Designing a minibinder against a bacterial VapC family toxin

The chosen site on this bacterial toxin, a VapC family member from a type II toxin-antitoxin system, posed a problem of mixed chemistry. Its largely helical surface combined nonpolar side chains, which favor burial, with glutamates, amides and backbone polar groups, which need new partners when water is displaced. An 87-residue minibinder had to accommodate both.

Target sequence: MMILIDSNIIIYAASGKFPALVEWMAEQNLAVSAISVLEVLGYHKLHISEKKELENLFAQITVLYPGAEVFRLAIKLRQERRISIGDALIAATALNETIALATHNTVDFSWINGLEIIDPLKHEAH

Starting binder sequence: DAAEEFLEALLRFARETDNPIAQFYARKAKSAYKRNRSSSSSSDDDSDDDRDELKNLLRQVFRLLLKKLKNKDDRSELIDAYDRFFD

Folding the sequences together gives this model.
């Protein structure tokens, strides 16, 4: 029901170059990790108008803040394989909430047992 | 003008649908519209790209809203505004 999107999905949608992605997103109940909000809004080259647009988006969707259990899961993931802190927290958030992760970087997450992965950019081809 | 009328309809109906993606794109279209009004001194190539970007954003929001709007009068108002802008 709810689907967690990663930072890159947000960036792709904001680019305006992926209309099928945008249509797919408009049909979903979206969530985003607070880590992704930090990555996107904390980018030092982000133009102020783009920041405002994204702030309004994040105010309208579910933002999930990692709690202690998410950190425990992320620690476990980082012990199993090399994965960035951000990706570990995003994956752990999806596992903790029992929701799918939407990402185009499926290889970075495909090794994680119990994580459902959706590549919403695959629909651009079909 | 026709562009302002269409943009205002898109913004209003995006809020009414309560759809975050439609609202995000409608706001992006508003920002693009303001840039187009302000860049009277831009080069012809830059001006053409900006106008195409605006049109693409407006089409995207229009398509998203038509899928969400069920009220026949609202749909007709939006379609009329679209036709006035693109015709």
């Amino acid at each position: 029901m709810m689907i967690l999107i990663d930072s890159n999905i947000i960036i792709y949608a904001a680019s305006g170059k992926f209309p099928a992605l945008v249509e797919w997103m408009a049909e979903q109940n979206l969530a985003v990790s607070a880590i992704s909000v930090l990555e996107v809004l904390g980018y030092h080259k982000l133009h102020i108008s783009e920041k405002k647009e994204l702030e309004n988006l994040f105010a309208q969707i579910t933002v999930l803040y990692p709690g202690a259990e998410v950190f425990r899961l992320a620690i476990k993931l980082r012990q199993e394989r090399r994965i960035s802190i951000g990706d570990a927290l995003i994956a752990a958030t999806a596992l903790n909430e029992t929701i799918a992760l939407a990402t185009h970087n499926t290889v970075d997450f495909s090794w994680i047992n119990g994580l459902e992965i959706i590549d919403p950019l695959k629909h651009e081809a079909h | 003008d026709a562009a302002e009328e269409f943009l205002e309809a898109l913004l209003r109906f995006a809020r009414e649908t309560d759809n975050p993606i439609a609202q995000f794109y409608a706001r992006k279209a508003k920002s693009a519209y303001k840039r187009n009004r302000s860049s009277s001194s831009s080069s012809d190539d830059d001006s053409d790209d900006d106008r195409d970007e605006l049109k693409n954003l407006l089409r995207q929001v229009f398509r998203l809203l038509l899928k969400k709007l069920k009220n026949k009068d609202d749909r007709s108002e939006l379609i009329d505004a679209y036709d006035r802008f693109f015709d």

Nothing here was measured: the structures were computed, and every effect on binding came from a prediction model's assessment of the interface.

The starting binder faced the target with its second helix (including residues 20 to 35) and its third (including residues 53 to 68). Each mutant was built on the best design so far, the incumbent, and compared with it. Both chains had a Glu53 and a Gln60, so the chain matters whenever those appear.

1. With isoleucine in place of the binder's Lys28, the first mutant was predicted to bind more weakly. The lysine, on the second helix, had formed a salt bridge with target Glu53 and a hydrogen bond to the backbone of target Ala14. Isoleucine still rested against the glutamate but could make neither bond, and the hydrogen bonds from binder Gln23 and Ser31 also disappeared. New packing elsewhere apparently did not repay these polar losses, and the starting design remained the incumbent.

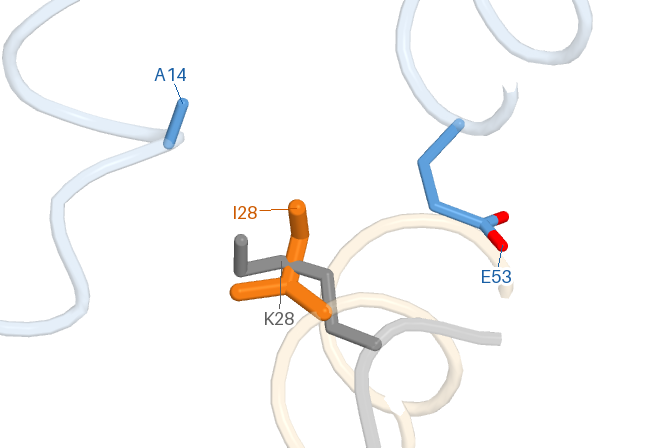
Isoleucine (orange) in place of binder Lys28 (gray), with target Ala14 and Glu53 (blue), in the colors used for all close-ups. Throughout, dashed lines are the polar contacts of just the one model drawn; a bond that most other predictions lack is treated as absent in the text.

2. Histidine in place of Tyr25 and glutamine in place of Arg27, both on the binder's second helix, were together predicted to improve binding. Histidine did the tyrosine's job with a smaller ring, hydrogen bonding to the backbone of target Ala13 and lying against target Val22. Arginine had leaned on target Asn56, whereas glutamine only grazed target Glu53. Binder Lys28 also gained packing on target Ala14. Reduced bulk may have let the helix settle better, though neither mutation could be credited separately. This mutant became the incumbent.

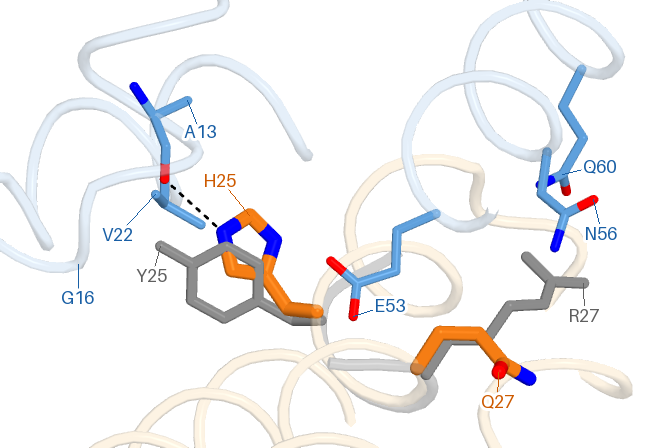
Histidine in place of binder Tyr25 and glutamine in place of Arg27, with target residues including Ala13, Val22, Glu53 and Asn56.

3. The next mutant carried tyrosine in place of Phe13 on the binder's first helix and lysine in place of Arg75 on its fourth, and was predicted to bind more weakly. Neither position had a lasting contact with the target, before or after. Binder Gln60 and Leu64 lost packing around target Val22 and Glu23, so a small shift of the third helix was possible, but the contacts offered no direct explanation. Both mutations were dropped.

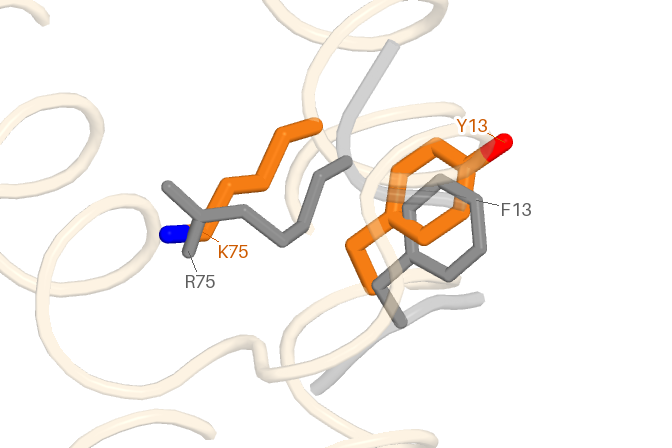
Tyrosine in place of binder Phe13 and lysine in place of Arg75, with no target residue near enough to draw.

4. Lysine in place of the binder's own Glu53, on the third helix, was predicted to impair binding severely. Neither side chain touched the target consistently. Binder Gln60 and Leu64 came away from target Val22, while Leu64 picked up target Ala26, changes that hardly accounted for so large an effect. Reversing the charge may have disturbed the binder's internal electrostatics. The glutamate stayed.

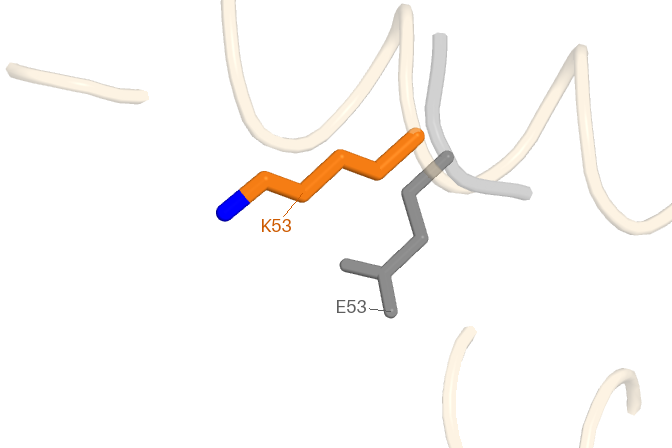
Lysine in place of binder Glu53, with no target residue within drawing range.

5. Weaker binding was predicted for methionine in place of Ile21 combined with tyrosine in place of Phe24, both on the binder's second helix. The partners did not change: position 21 sat against target Met25, Ala26 and Leu30, and position 24 against target Ala14, Glu53, Leu54 and Leu57. Methionine's flexibility might have carried a cost, as might a tyrosine hydroxyl in mostly nonpolar surroundings, but the pairing left the cause unresolved. The incumbent was kept.

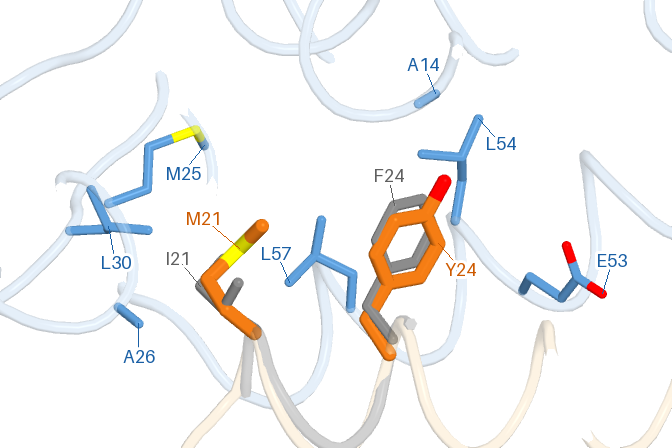
Methionine in place of binder Ile21 and tyrosine in place of Phe24, with target Ala14, Met25, Ala26, Leu30, Glu53, Leu54 and Leu57.

6. Given isoleucine in place of His25, the binder was predicted to bind more tightly. Isoleucine gave up the hydrogen bond to the backbone of target Ala13 and kept the packing on target Val22, a natural partner for a branched hydrocarbon. Other bonds formed nearby: binder Gln27 reached target Asn56, and binder Gln60 left Val22 and bonded to the backbone of target Gly16. Binder Leu64 also gained contact with target Ala26. A compact nonpolar residue seemed to let both helices seat better. This mutant, which retained Gln27, became the incumbent.

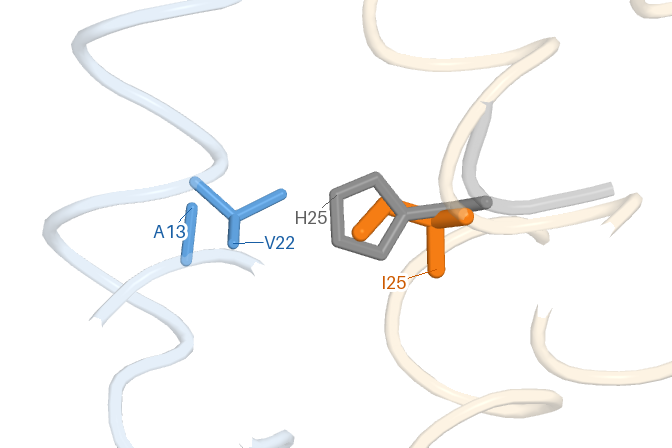
Isoleucine in place of binder His25, with target Ala13 and Val22.

7. Tyrosine in place of the binder's Ile25, restoring the starting residue, was predicted to impair binding greatly. The hydrogen bond to target Ala13 returned, with packing on both Ala13 and Val22. However, binder Gln27 lost target Asn56, binder Leu64 lost target Ala26, and binder Gln60 switched its backbone partner from target Gly16 to Pro19. Both rings tried at position 25 thus bonded to Ala13 and both fared worse than isoleucine, suggesting that overall fit mattered more than that bond. Ile25 was retained.

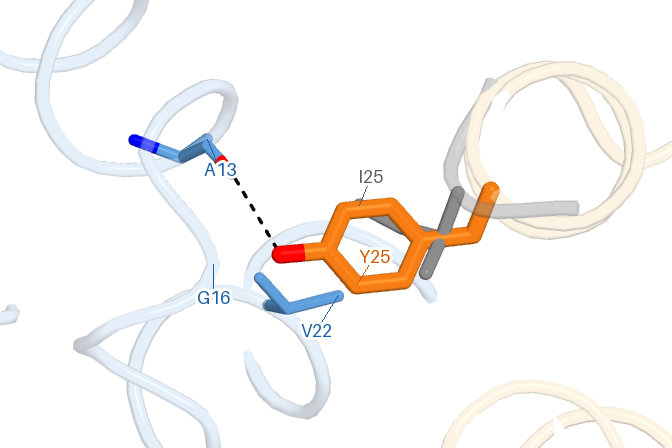
Tyrosine in place of binder Ile25, with target Ala13, Gly16 and Val22.

8. Predicted binding was essentially unchanged by lysine in place of Arg63 on the binder's third helix. In the incumbent, arginine only brushed target Glu23. Lysine packed against it and formed a salt bridge, and binder Lys67 gained another with target Glu27. Such ion pairs at the rim of an interface compete with water, which could explain why they added so little. The incumbent stood.

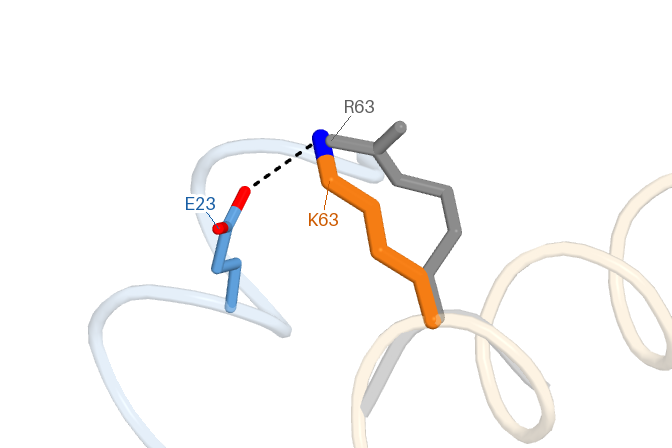
Lysine in place of binder Arg63, with target Glu23.

9. Isoleucine in place of binder Lys28, now alongside Ile25 and Gln27, gave a mutant predicted to bind much more weakly. Again the salt bridge to target Glu53 and the hydrogen bond to target Ala14 vanished, leaving only packing on the glutamate. Binder Gln60 also lost its bond to target Gly16, and binder Lys68 its salt bridge to target Glu27. Seeing a penalty in both backgrounds supported the idea that the lysine's charged tip helped position the binder. Lys28 stayed.

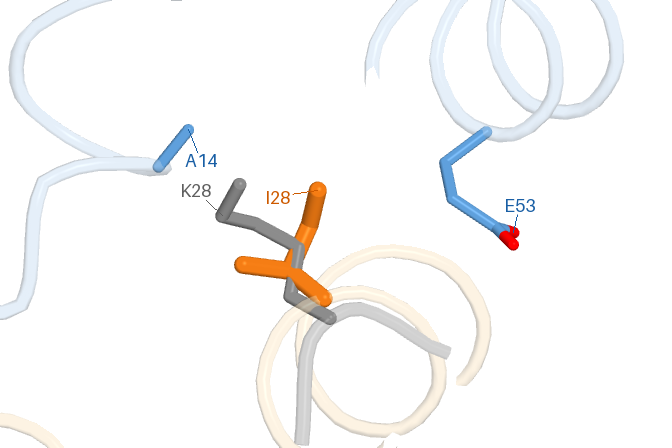
Isoleucine in place of binder Lys28, with target Ala14 and Glu53.

10. Threonine in place of Lys68, on the binder's third helix, was predicted to impair binding. The lysine had formed a salt bridge with target Glu27, whereas the short, neutral threonine made no persistent contact. Nothing else at the interface changed, so the lost ion pair was the likeliest cause, although threonine also suits helices less well. The mutation was discarded.

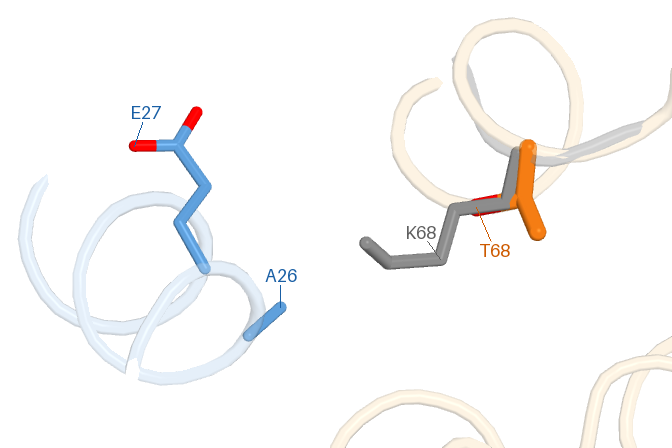
Threonine in place of binder Lys68, with target Ala26 and Glu27.

11. A mutant with valine in place of binder Phe24 was predicted to bind far more weakly. The phenyl ring had been lodged among target Ala14, Glu53, Leu54 and Leu57. With valine, the binder could not be placed reliably on the target, so there were no new contacts to interpret. Valine was presumably too small to fill that space, which pointed to Phe24 as a hydrophobic anchor. The incumbent was kept.

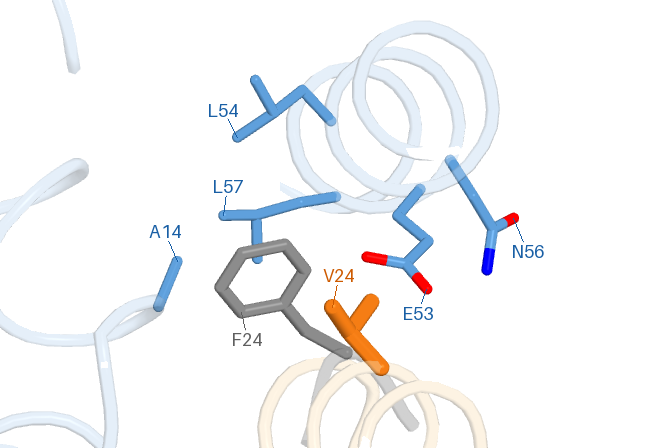
Valine in place of binder Phe24, with target Ala14, Glu53, Leu54, Asn56 and Leu57.

12. Alanine in place of Pro20, at the start of the binder's second helix, left predicted binding about the same. Proline had touched target Gln60 and Ile61, and alanine kept only the glutamine, while binder Gln27 added packing on target Asn56. The proline ring appeared dispensable when another small residue replaced it. With no gain, Pro20 remained.

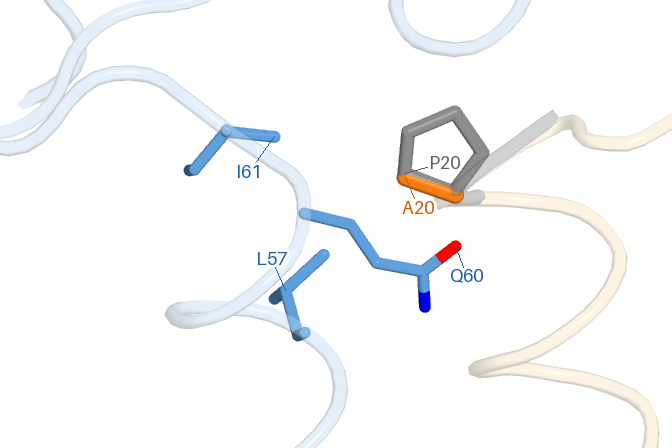
Alanine in place of binder Pro20, with target Leu57, Gln60 and Ile61.

13. Isoleucine in place of binder Lys28 was next paired with leucine in place of binder Gln60, and the mutant was predicted to bind much more weakly. Position 28 lost its polar bonds as before. On the third helix, leucine kept the packing on target Pro19 and added target Val22, but could not hydrogen bond to the Gly16 backbone. Since Ile28 alone had carried a large penalty, the leucine's own effect was unclear, beyond its failure to compensate. Neither mutation was kept.

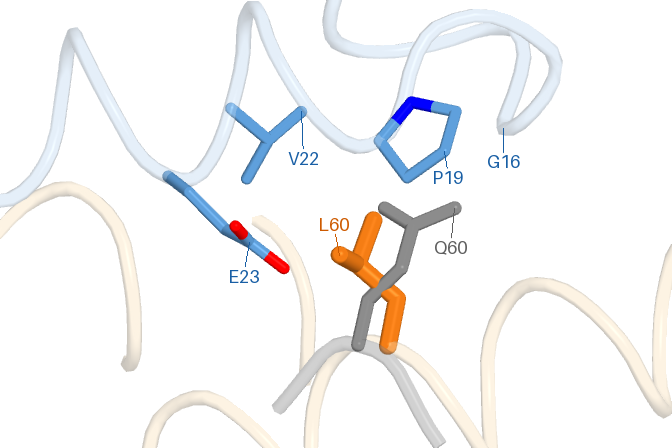
Leucine in place of binder Gln60, with target Gly16, Pro19, Val22 and Glu23.

14. No appreciable change in binding was predicted for glutamine in place of binder Arg63. The arginine's faint contact with target Glu23 disappeared, and glutamine found no regular partner. Arginine, lysine and glutamine had now performed alike here, suggesting that this position did not need a positive charge. The incumbent was unchanged.

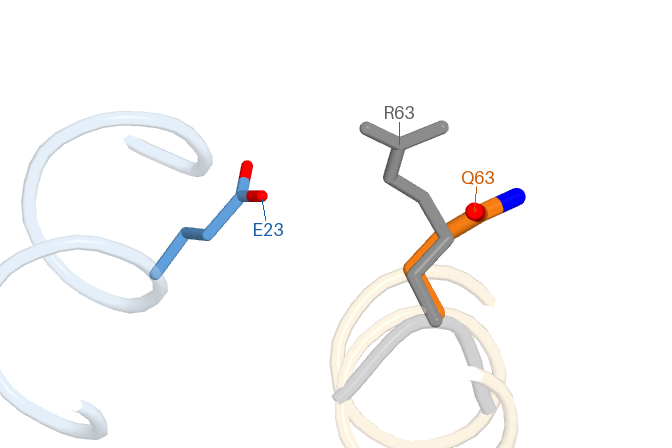
Glutamine in place of binder Arg63, with target Glu23.

15. Together, isoleucine in place of binder Lys28 and lysine in place of binder Glu53 were predicted to impair binding heavily. Ile28 again merely rested on the target's Glu53. The new lysine touched target Ser15, and binder Phe24 and Ile25 gained packing on target Ile10 and Ala13, respectively, but nothing replaced the bonds of Lys28. Each mutation had already been unfavorable alone, and the pair was rejected.

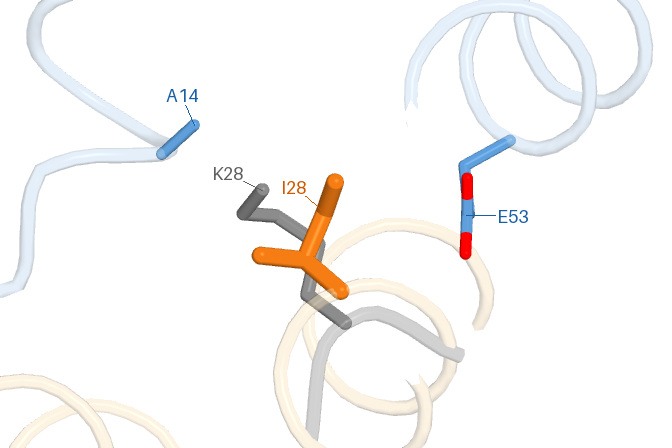
Isoleucine in place of binder Lys28, with target Ala14 and Glu53.

16. Much weaker binding was predicted with tyrosine in place of binder Lys28 and lysine in place of binder Arg63. Tyrosine packed on target Ala14 and hydrogen bonded to target Glu50, abandoning the links to target Glu53 and the Ala14 backbone. Binder Phe24 lost target Ala14, and binder Ile25 lost target Val22, while Lys63 had no stable partner this time. Because Lys63 alone had been neutral, tyrosine was the probable cause, its bulk perhaps displacing the helix. The incumbent stayed.

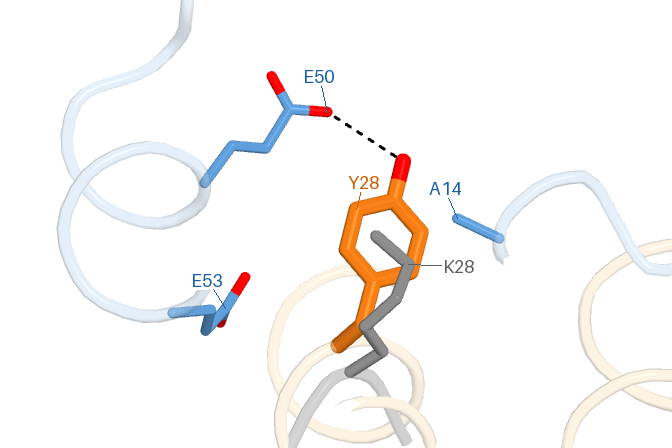
Tyrosine in place of binder Lys28, with target Ala14, Glu50 and Glu53.

17. With glutamate in place of Arg35, late in its second helix, the binder was predicted to bind more weakly. Arginine had only skimmed target Ser49, and glutamate made no sustained contact. Binder Leu64 also slipped off target Val22 and Glu23. The local contacts explained little, though a negative charge might have been repelled by target Glu50 and Glu53. Arg35 was retained.

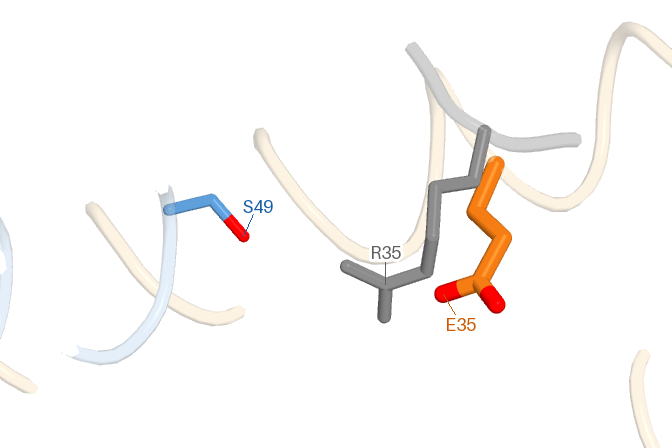
Glutamate in place of binder Arg35, with target Ser49.

18. Lysine in place of binder Pro20, along with tyrosine in place of binder Lys28, was predicted to impair binding drastically. No trustworthy arrangement of the complex emerged, leaving nothing to compare with the proline's packing on target Gln60 and Ile61 or the bonds of Lys28. Tyr28 had already appeared in a poor mutant, but the contribution of Lys20 could not be separated. Both were dropped.

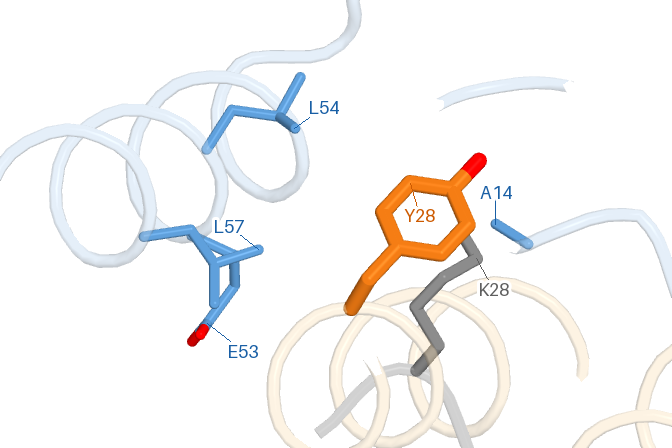
Tyrosine in place of binder Lys28, with target Ala14, Glu53, Leu54 and Leu57.

The best design overall was mutant 6, which differed from the start by isoleucine in place of Tyr25 and glutamine in place of Arg27. It was predicted to bind far more tightly than the starting binder, with a confidently modelled interface.

Final binder sequence: DAAEEFLEALLRFARETDNPIAQFIAQKAKSAYKRNRSSSSSSDDDSDDDRDELKNLLRQVFRLLLKKLKNKDDRSELIDAYDRFFD

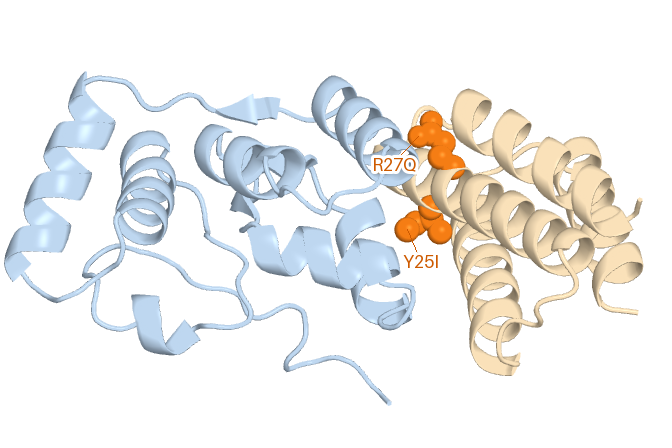
The whole final complex, with the target in pale blue, the binder in pale orange and the side chains that differ from the start as orange spheres.

For this target, the predictions favored a nonpolar core on the binder's second helix: a large ring at position 24 against target Ala14, Leu54 and Leu57, a compact aliphatic residue at 25 against target Val22, and the original isoleucine at 21 against target Met25, Ala26 and Leu30. Around that core they favored lysine at 28, bridging target Glu53 and the Ala14 backbone, and lysine at 68, paired with target Glu27. Binder Gln27 and Gln60 supplied hydrogen bonds to target Asn56 and Gly16, and binder Leu64 covered target Val22, Glu23 and Ala26, although their individual worth was not isolated. Position 63 accepted the polar substitutions tried, and position 20 accepted alanine.

The predictions argued against shrinking binder Phe24, placing an aromatic ring at 25, replacing Lys28 or Lys68 with uncharged residues, and reversing the charge of binder Arg35 or Glu53, even though those last positions made little or no direct contact with the target.